Designing a nanobody against a clostridial DUF1292 protein

A serine at the end of a target strand offers its backbone to a binding partner, next to a helix lined with oily side chains and a glutamate. The target is a DUF1292 domain-containing protein from Clostridia, possibly one domain of it, and the binder is a nanobody of 119 residues. Every structure and outcome here is a computed prediction, not a measurement.

Target sequence: MRQAEKTDEQIIRTEMCDAEGYRYTYDLLTRESRATASYRLPLYSVRVTLVTPEGKETTAELSDVFADPGRAILFFDHIRENLATPIDLPYIFEDEFHS

Starting nanobody: EVQLLESGGGLVQPGGSLRLSCAASGRTFSLLDMAWFRQAPGKERELVSEIKSDGSTKYADSVKGRFTISRDNSKNTLYLQMNSLKPEDTAVYYCNAKLWSGFTLRSYWGQGTLVTVSS

The two are predicted to dock like this:
Amino acid sequence: MRQAEKTDEQIIRTEMCDAEGYRYTYDLLTRESRATASYRLPLYSVRVTLVTPEGKETTAELSDVFADPGRAILFFDHIRENLATPIDLPYIFEDEFHS
Amino acid sequence: EVQLLESGGGLVQPGGSLRLSCAASGRTFSLLDMAWFRQAPGKERELVSEIKSDGSTKYADSVKGRFTISRDNSKNTLYLQMNSLKPEDTAVYYCNAKLWSGFTLRSYWGQGTLVTVSS
């Protein structure tokens, strides 16, 4: 089950992959920032959800970490192509895709 | 929740100096990884400098030797000392804070403060 955790956040892309009984879900999300002089500049988030064959769900999110949609899309594609897990997400972000 | 408010921007001549401040709300300041970003008109927002909760720092190549990031945990305030300013430093400067909770990273942004370097 996918959860929307913030009231003004929208999912703009979702990719799902089933492998070895595991379900990977990758979400790219956006919301408007209240924290800029241009009150309407969007911010982007990325979320990874993994469901095990036993039904255990684990989720990780990088919330509001990108201000540039191009960088957000590149990161989203990267984690999807490599089947990143929730545990991997913080390390991938810190190593390769600083915002 | 963390709220950030920048101040200290303004108009300055090339070669001049400014000190930016970012006041942070909330009880978690010492846990925050903090940064300054900037965005010039028509350009992408770019990292200027970062200071992690452990005190380690990082600088964009374009500002090394001219800018100094620092933090004062007792005042919940992040600073950017900007020396030897150039016209290409003209931008809106944004304070950024990141807080880890488990495998979730939450990022918070200020509203920005304008720096104009012009004769």

Numbering is sequential along each chain and follows no antibody scheme. In the starting model, the nanobody's CDR3 loop runs along target residues Glu61 to Ser63, while binder Lys52 forms a salt bridge with target Glu94. Each design is made from the best one so far, called the template, and compared with it.

1. Problem: What does S107K, in CDR3, do to the starting design? Solution: It is a far poorer predicted binder. Binder Ser107 hydrogen-bonds to the backbones of target Ser63 and Asp64 and rests against Asp64 and Val65. With lysine, no reliable complex emerges. Although a positive charge might seem to suit the aspartate, the long side chain probably lacks room.

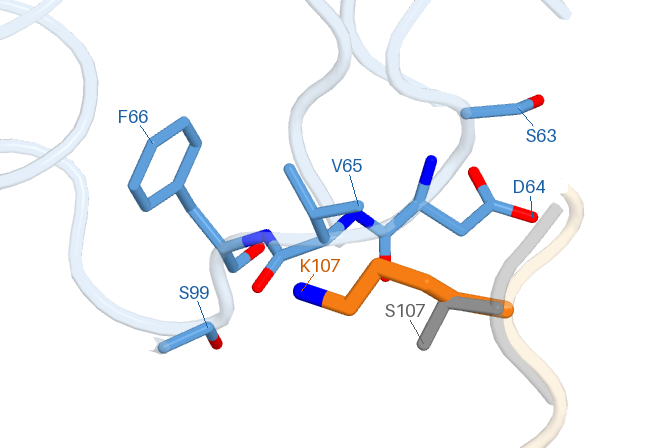
S107K laid onto the template's pose near target Ser63, Asp64 and Val65, with the old side chain gray, the new one orange and target residues blue. Here and below, any dashes link polar atoms that lie close in one sampled model; the description keeps to bonds found in a majority of the models.

2. Problem: How do the CDR3 changes W100F, F103M and L105N fare together? Solution: Predicted affinity decreases sharply. In the template, Trp100 touches target Leu62, Pro90 and Glu94; Phe103 touches Ala60, Ile87 and Pro90; and Leu105 nestles against Leu62, Val65 and Phe93. The new design cannot be placed with confidence. Smaller or more polar side chains may cover this oily surface poorly, but no single change can be blamed.

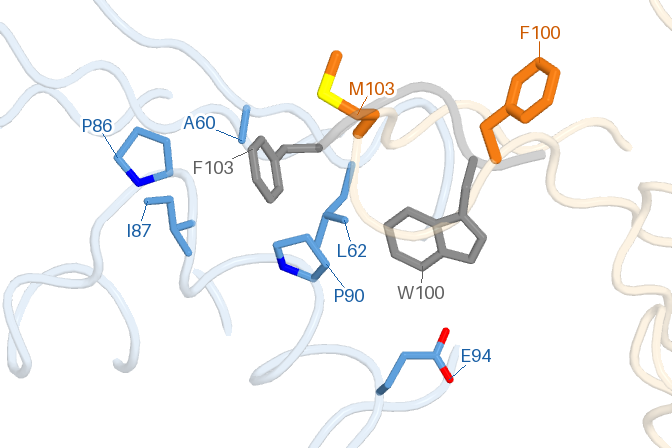
F103M and W100F laid onto the template's pose, with target Ala60, Leu62, Ile87, Pro90 and Glu94.

3. Problem: What follows from K52R in CDR2, combined with F103E and S107H? Solution: The modelled interaction gets much weaker, and its geometry becomes uncertain. Arginine could in principle keep Lys52's salt bridge to target Glu94. However, glutamate brings a charge to the nonpolar site of Phe103, and histidine brings a ring close to the target backbone. Either could be responsible.

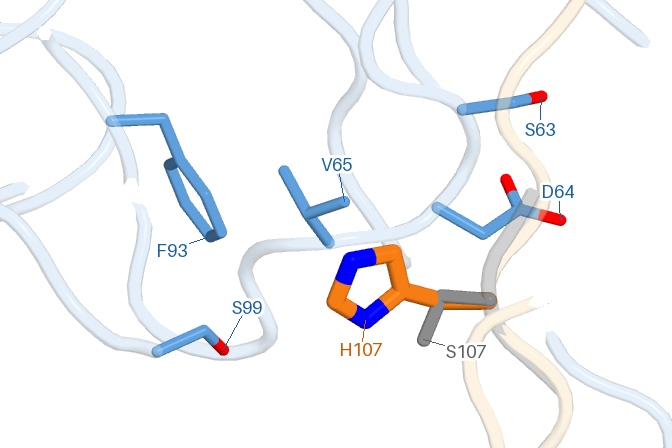
S107H laid onto the template's pose, beside target Ser63, Asp64 and Val65.

4. Problem: Suppose the design carries K52N, T104I and L105H; is it stronger or weaker? Solution: It is expected to be a much weaker binder, with no dependable docking position. Asparagine cannot form Lys52's salt bridge, isoleucine replaces a polar threonine next to target Glu61, and histidine is more polar than the leucine facing Leu62 and Phe93. Their effects cannot be separated.

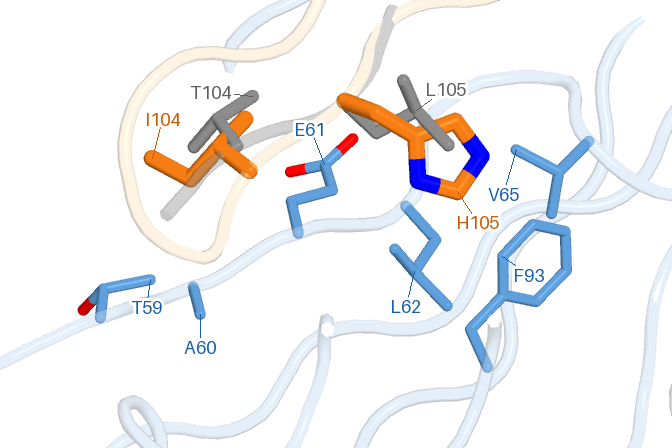
L105H and T104I laid onto the template's pose, with target Glu61, Leu62, Val65 and Phe93.

5. Problem: What does an uncharged side chain do at binder position 107, as in S107L? Solution: This design is far inferior by the score. Serine's hydrogen bonds to target Ser63 and Asp64 give way to an uncertain complex. Since leucine fares as lysine does, size seems a likelier obstacle than charge.

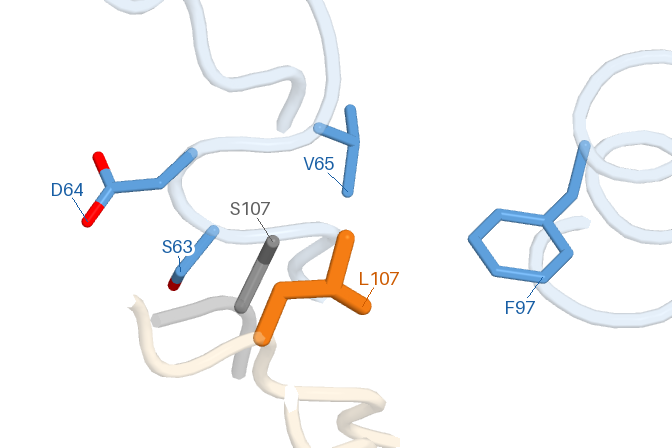
S107L beside target Ser63, Asp64 and Val65.

6. Problem: And how does S107I compare with the template? Solution: Predicted affinity again decreases steeply, and no trustworthy arrangement is found. Isoleucine branches right next to the backbone, which plausibly obstructs the close approach to target Ser63 that serine allows.

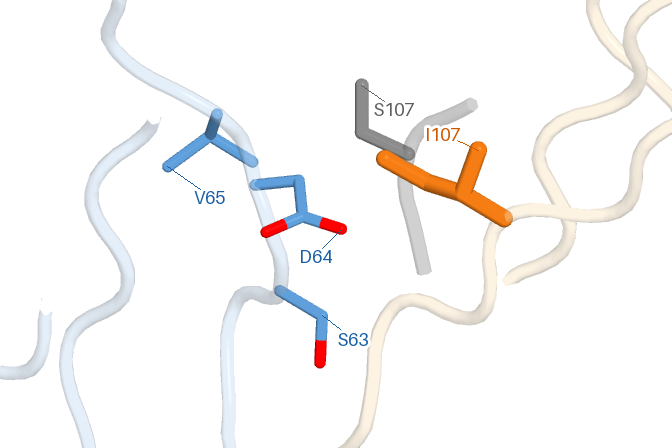
S107I with target Ser63, Asp64 and Val65.

7. Problem: What happens with L105F alone? Solution: The result is a much poorer predicted binder, without a convincing bound structure. Binder Leu105 does two jobs: its backbone hydrogen-bonds to target Glu61 and Ser63, while its side chain fits against Leu62, Val65 and Phe93. Phenylalanine is also hydrophobic, so its larger, flat shape is the likely difficulty.

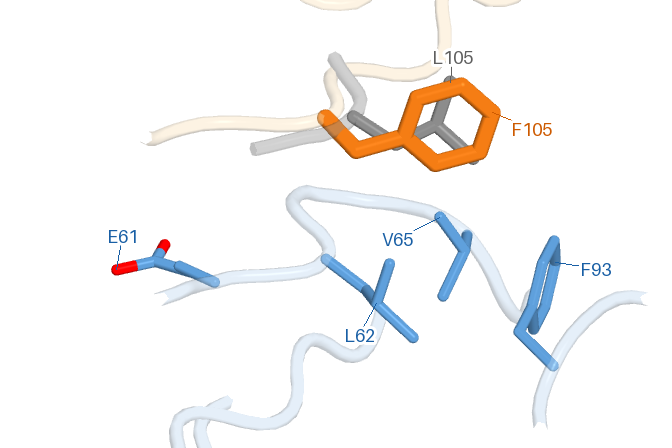
L105F among target Glu61, Leu62, Val65 and Phe93.

8. Problem: What is the effect of S107G, which removes the side chain? Solution: The modelled interaction gets stronger. Gly107 keeps the backbone hydrogen bond to target Ser63 but gives up serine's contacts with Asp64 and Val65, and framework Trp109 now reaches target Ala67. Glycine's small size or flexibility may let the loop settle more comfortably. This design becomes the template.

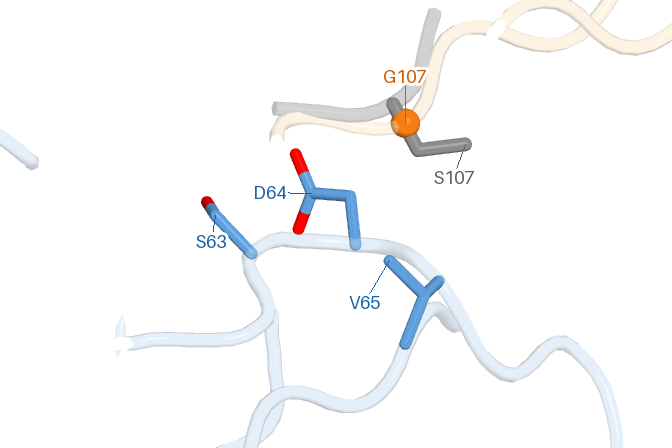
S107G next to target Ser63, Asp64 and Val65.

9. Problem: How does the new template respond to G107V? Solution: Its predicted affinity decreases greatly. Where glycine pairs with the backbone of target Ser63, valine leaves the complex unresolved. Every residue larger than serine tried here has behaved this way, which suggests a tight space.

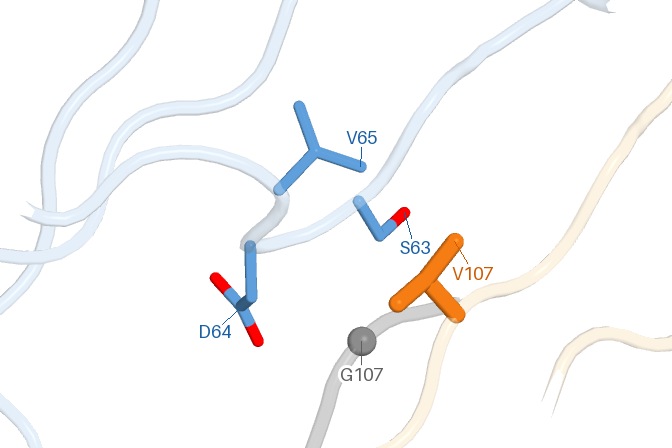
G107V alongside target Ser63, Asp64 and Val65.

10. Problem: What does L105R do, with target glutamates in the neighbourhood? Solution: A far weaker binder is expected. Binder Leu105 lies against target Leu62 and Phe93 while pairing with the strand, and arginine yields no credible placement. Burying a charge among those nonpolar groups probably costs more than nearby acids can repay.

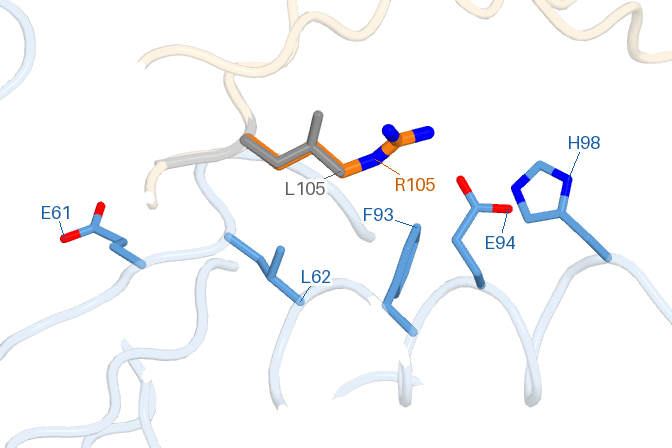
L105R with target Glu61, Leu62, Phe93 and Glu94.

11. Problem: What comes of F103L, which swaps a ring for an aliphatic side chain? Solution: This is a far better predicted binder. Phe103 touches target Ala60 and Ile87, whereas Leu103 touches Thr59 and Ala60 and adds a backbone hydrogen bond to Glu61. Leucine seems to let the loop lie closer to the strand and extend the pairing. Elsewhere, binder Lys58 gains a hydrogen bond to target His98. The template now carries S107G and F103L.

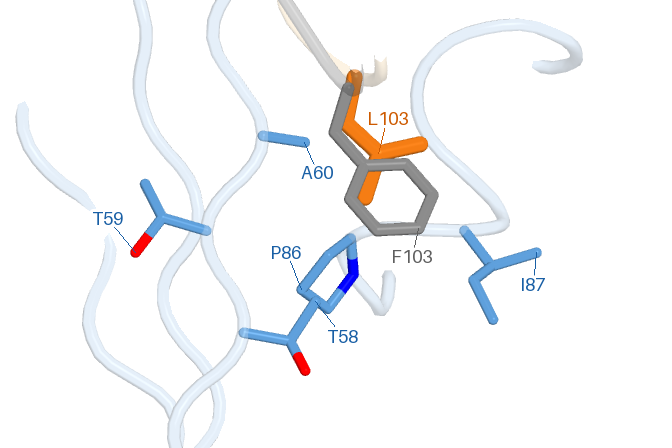
F103L near target Thr59, Ala60, Pro86 and Ile87.

12. Problem: How does the combination of L103F, T104E and R106Y perform? Solution: The modelled interaction gets much weaker, and the nanobody shifts on the target. Binder Glu104, replacing a threonine that only grazes the strand, forms a salt bridge with target Arg2. Tyr106 touches target Ser63 and removes a positive charge near Lys6. But Phe103 contacts Ile87 without the backbone bond to Glu61, and binder Lys58 loses its bond to His98. The previous design makes the return to phenylalanine a suspect, though the other changes may contribute.

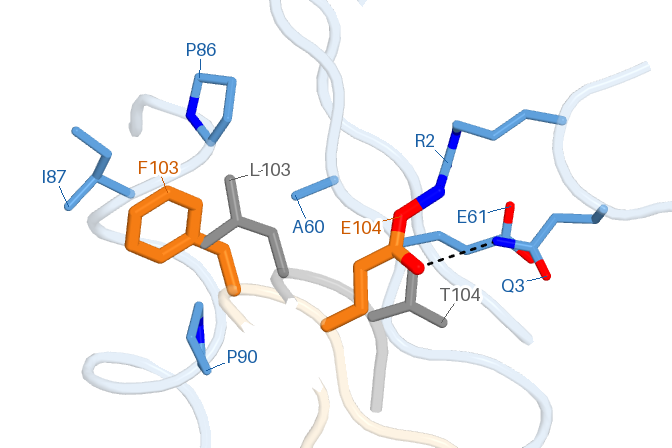
L103F and T104E with target Arg2, Ala60, Glu61 and Ile87.

13. Problem: What do K52R, L103M and L105M do as a set? Solution: Predicted affinity decreases. Arg52 keeps the salt bridge to target Glu94, and Met105 keeps leucine's partners. Met103 retains the backbone bond to Glu61 and the contact with Ala60, trading Thr59 for Thr58, Pro86 and Ile87. These contacts do not explain the decline, though flexible methionines may cost more to hold in place.

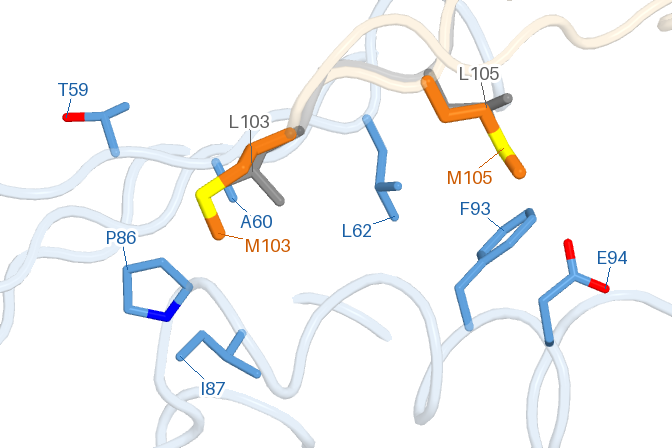
L105M and L103M with target Ala60, Leu62, Pro86, Ile87 and Phe93.

14. Problem: Where do the CDR3 changes N96M, T104K and L105I leave the design? Solution: It is expected to be a stronger binder. Asn96 has no lasting target contact, but Met96 reaches target Phe97, and framework Leu47 now meets Phe97 and His98. Ile105 preserves the backbone bonds and the contacts with Leu62 and Phe93, exchanging Val65 for Pro90. Against this, binder Lys104 sits near the like charge of target Lys6, and the bond from binder Lys58 to His98 disappears. Better hydrophobic coverage may outweigh these costs, but no change earns the credit alone. All three enter the template.

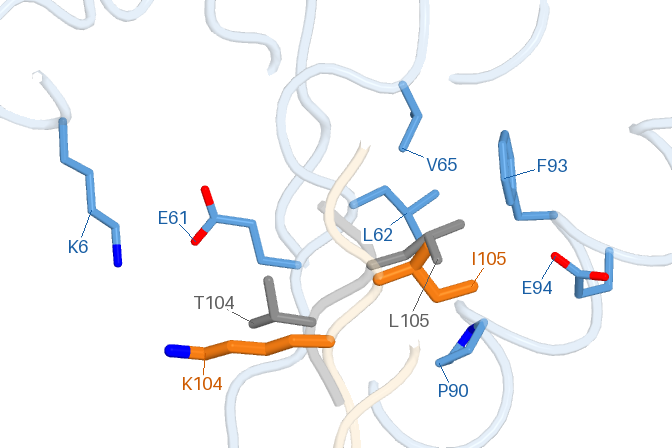
L105I and T104K with target Lys6, Glu61, Leu62, Pro90 and Phe93.

15. Problem: In this setting, what is the result of I105F? Solution: The design is a far poorer predicted binder. Phe105 keeps the backbone bonds and touches target Leu62 and Phe93, with Val65 in place of Pro90. Farther away, binder Glu44, Trp100 and Trp109 lose contact with target Asp68, Tyr91 and Ala67, respectively. The ring may be too bulky to fit without disturbing the rest of the interface, in keeping with L105F.

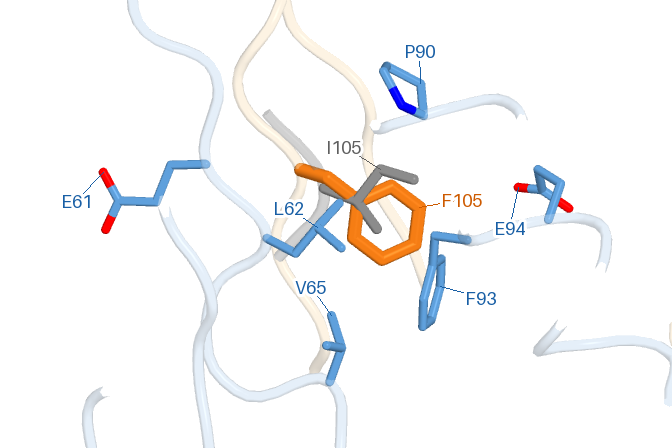
I105F among target Leu62, Val65, Pro90 and Phe93.

16. Problem: What does reversing a charge in CDR1 with D33R do? Solution: Predicted affinity stays about the same. Binder Asp33 lies near the like charge of target Glu94, and Arg33 forms a salt bridge with it. However, binder Lys52 loses its own bridge to that glutamate, so one partner apparently just replaces another. The template keeps Asp33.

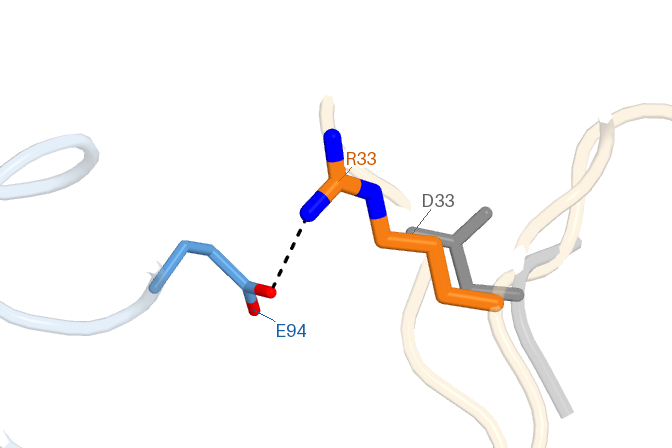
D33R beside target Glu94.

The best design overall is design 14, carrying N96M, F103L, T104K, L105I and S107G. It is a far better predicted binder than the start, and its interface is modelled with confidence.

Final nanobody: EVQLLESGGGLVQPGGSLRLSCAASGRTFSLLDMAWFRQAPGKERELVSEIKSDGSTKYADSVKGRFTISRDNSKNTLYLQMNSLKPEDTAVYYCMAKLWSGLKIRGYWGQGTLVTVSS

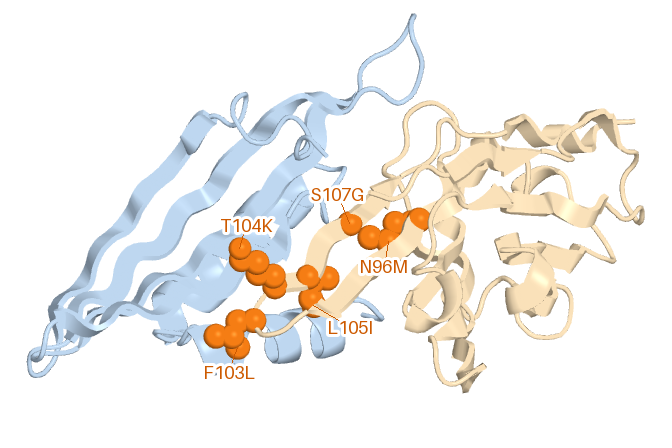
The whole final complex, with the target pale blue, the binder pale orange and side chains that differ from the start as orange spheres.

What does this target want from a binder? The predictions favor a CDR3 whose backbone pairs with target Glu61 and Ser63 through positions 103, 105 and 107. They prefer leucine to phenylalanine at 103, leucine or isoleucine at 105 against target Leu62 and Phe93, and glycine at 107.

Around that pairing, the favored model covers the target's helical surface with nonpolar groups: Trp100 at Pro90 and Tyr91, and Phe37, Leu47 and Met96 at Phe97. Binder Trp109 lies against target Leu43 and Ala67, while Lys52 and Lys98 supply positive partners for target Glu94. Most of these positions are never varied alone, so their individual worth is less certain.

The predictions argue against anything larger than serine at 107, and against a ring or a positive charge at 105. They also give little reason to add a salt bridge that merely displaces another.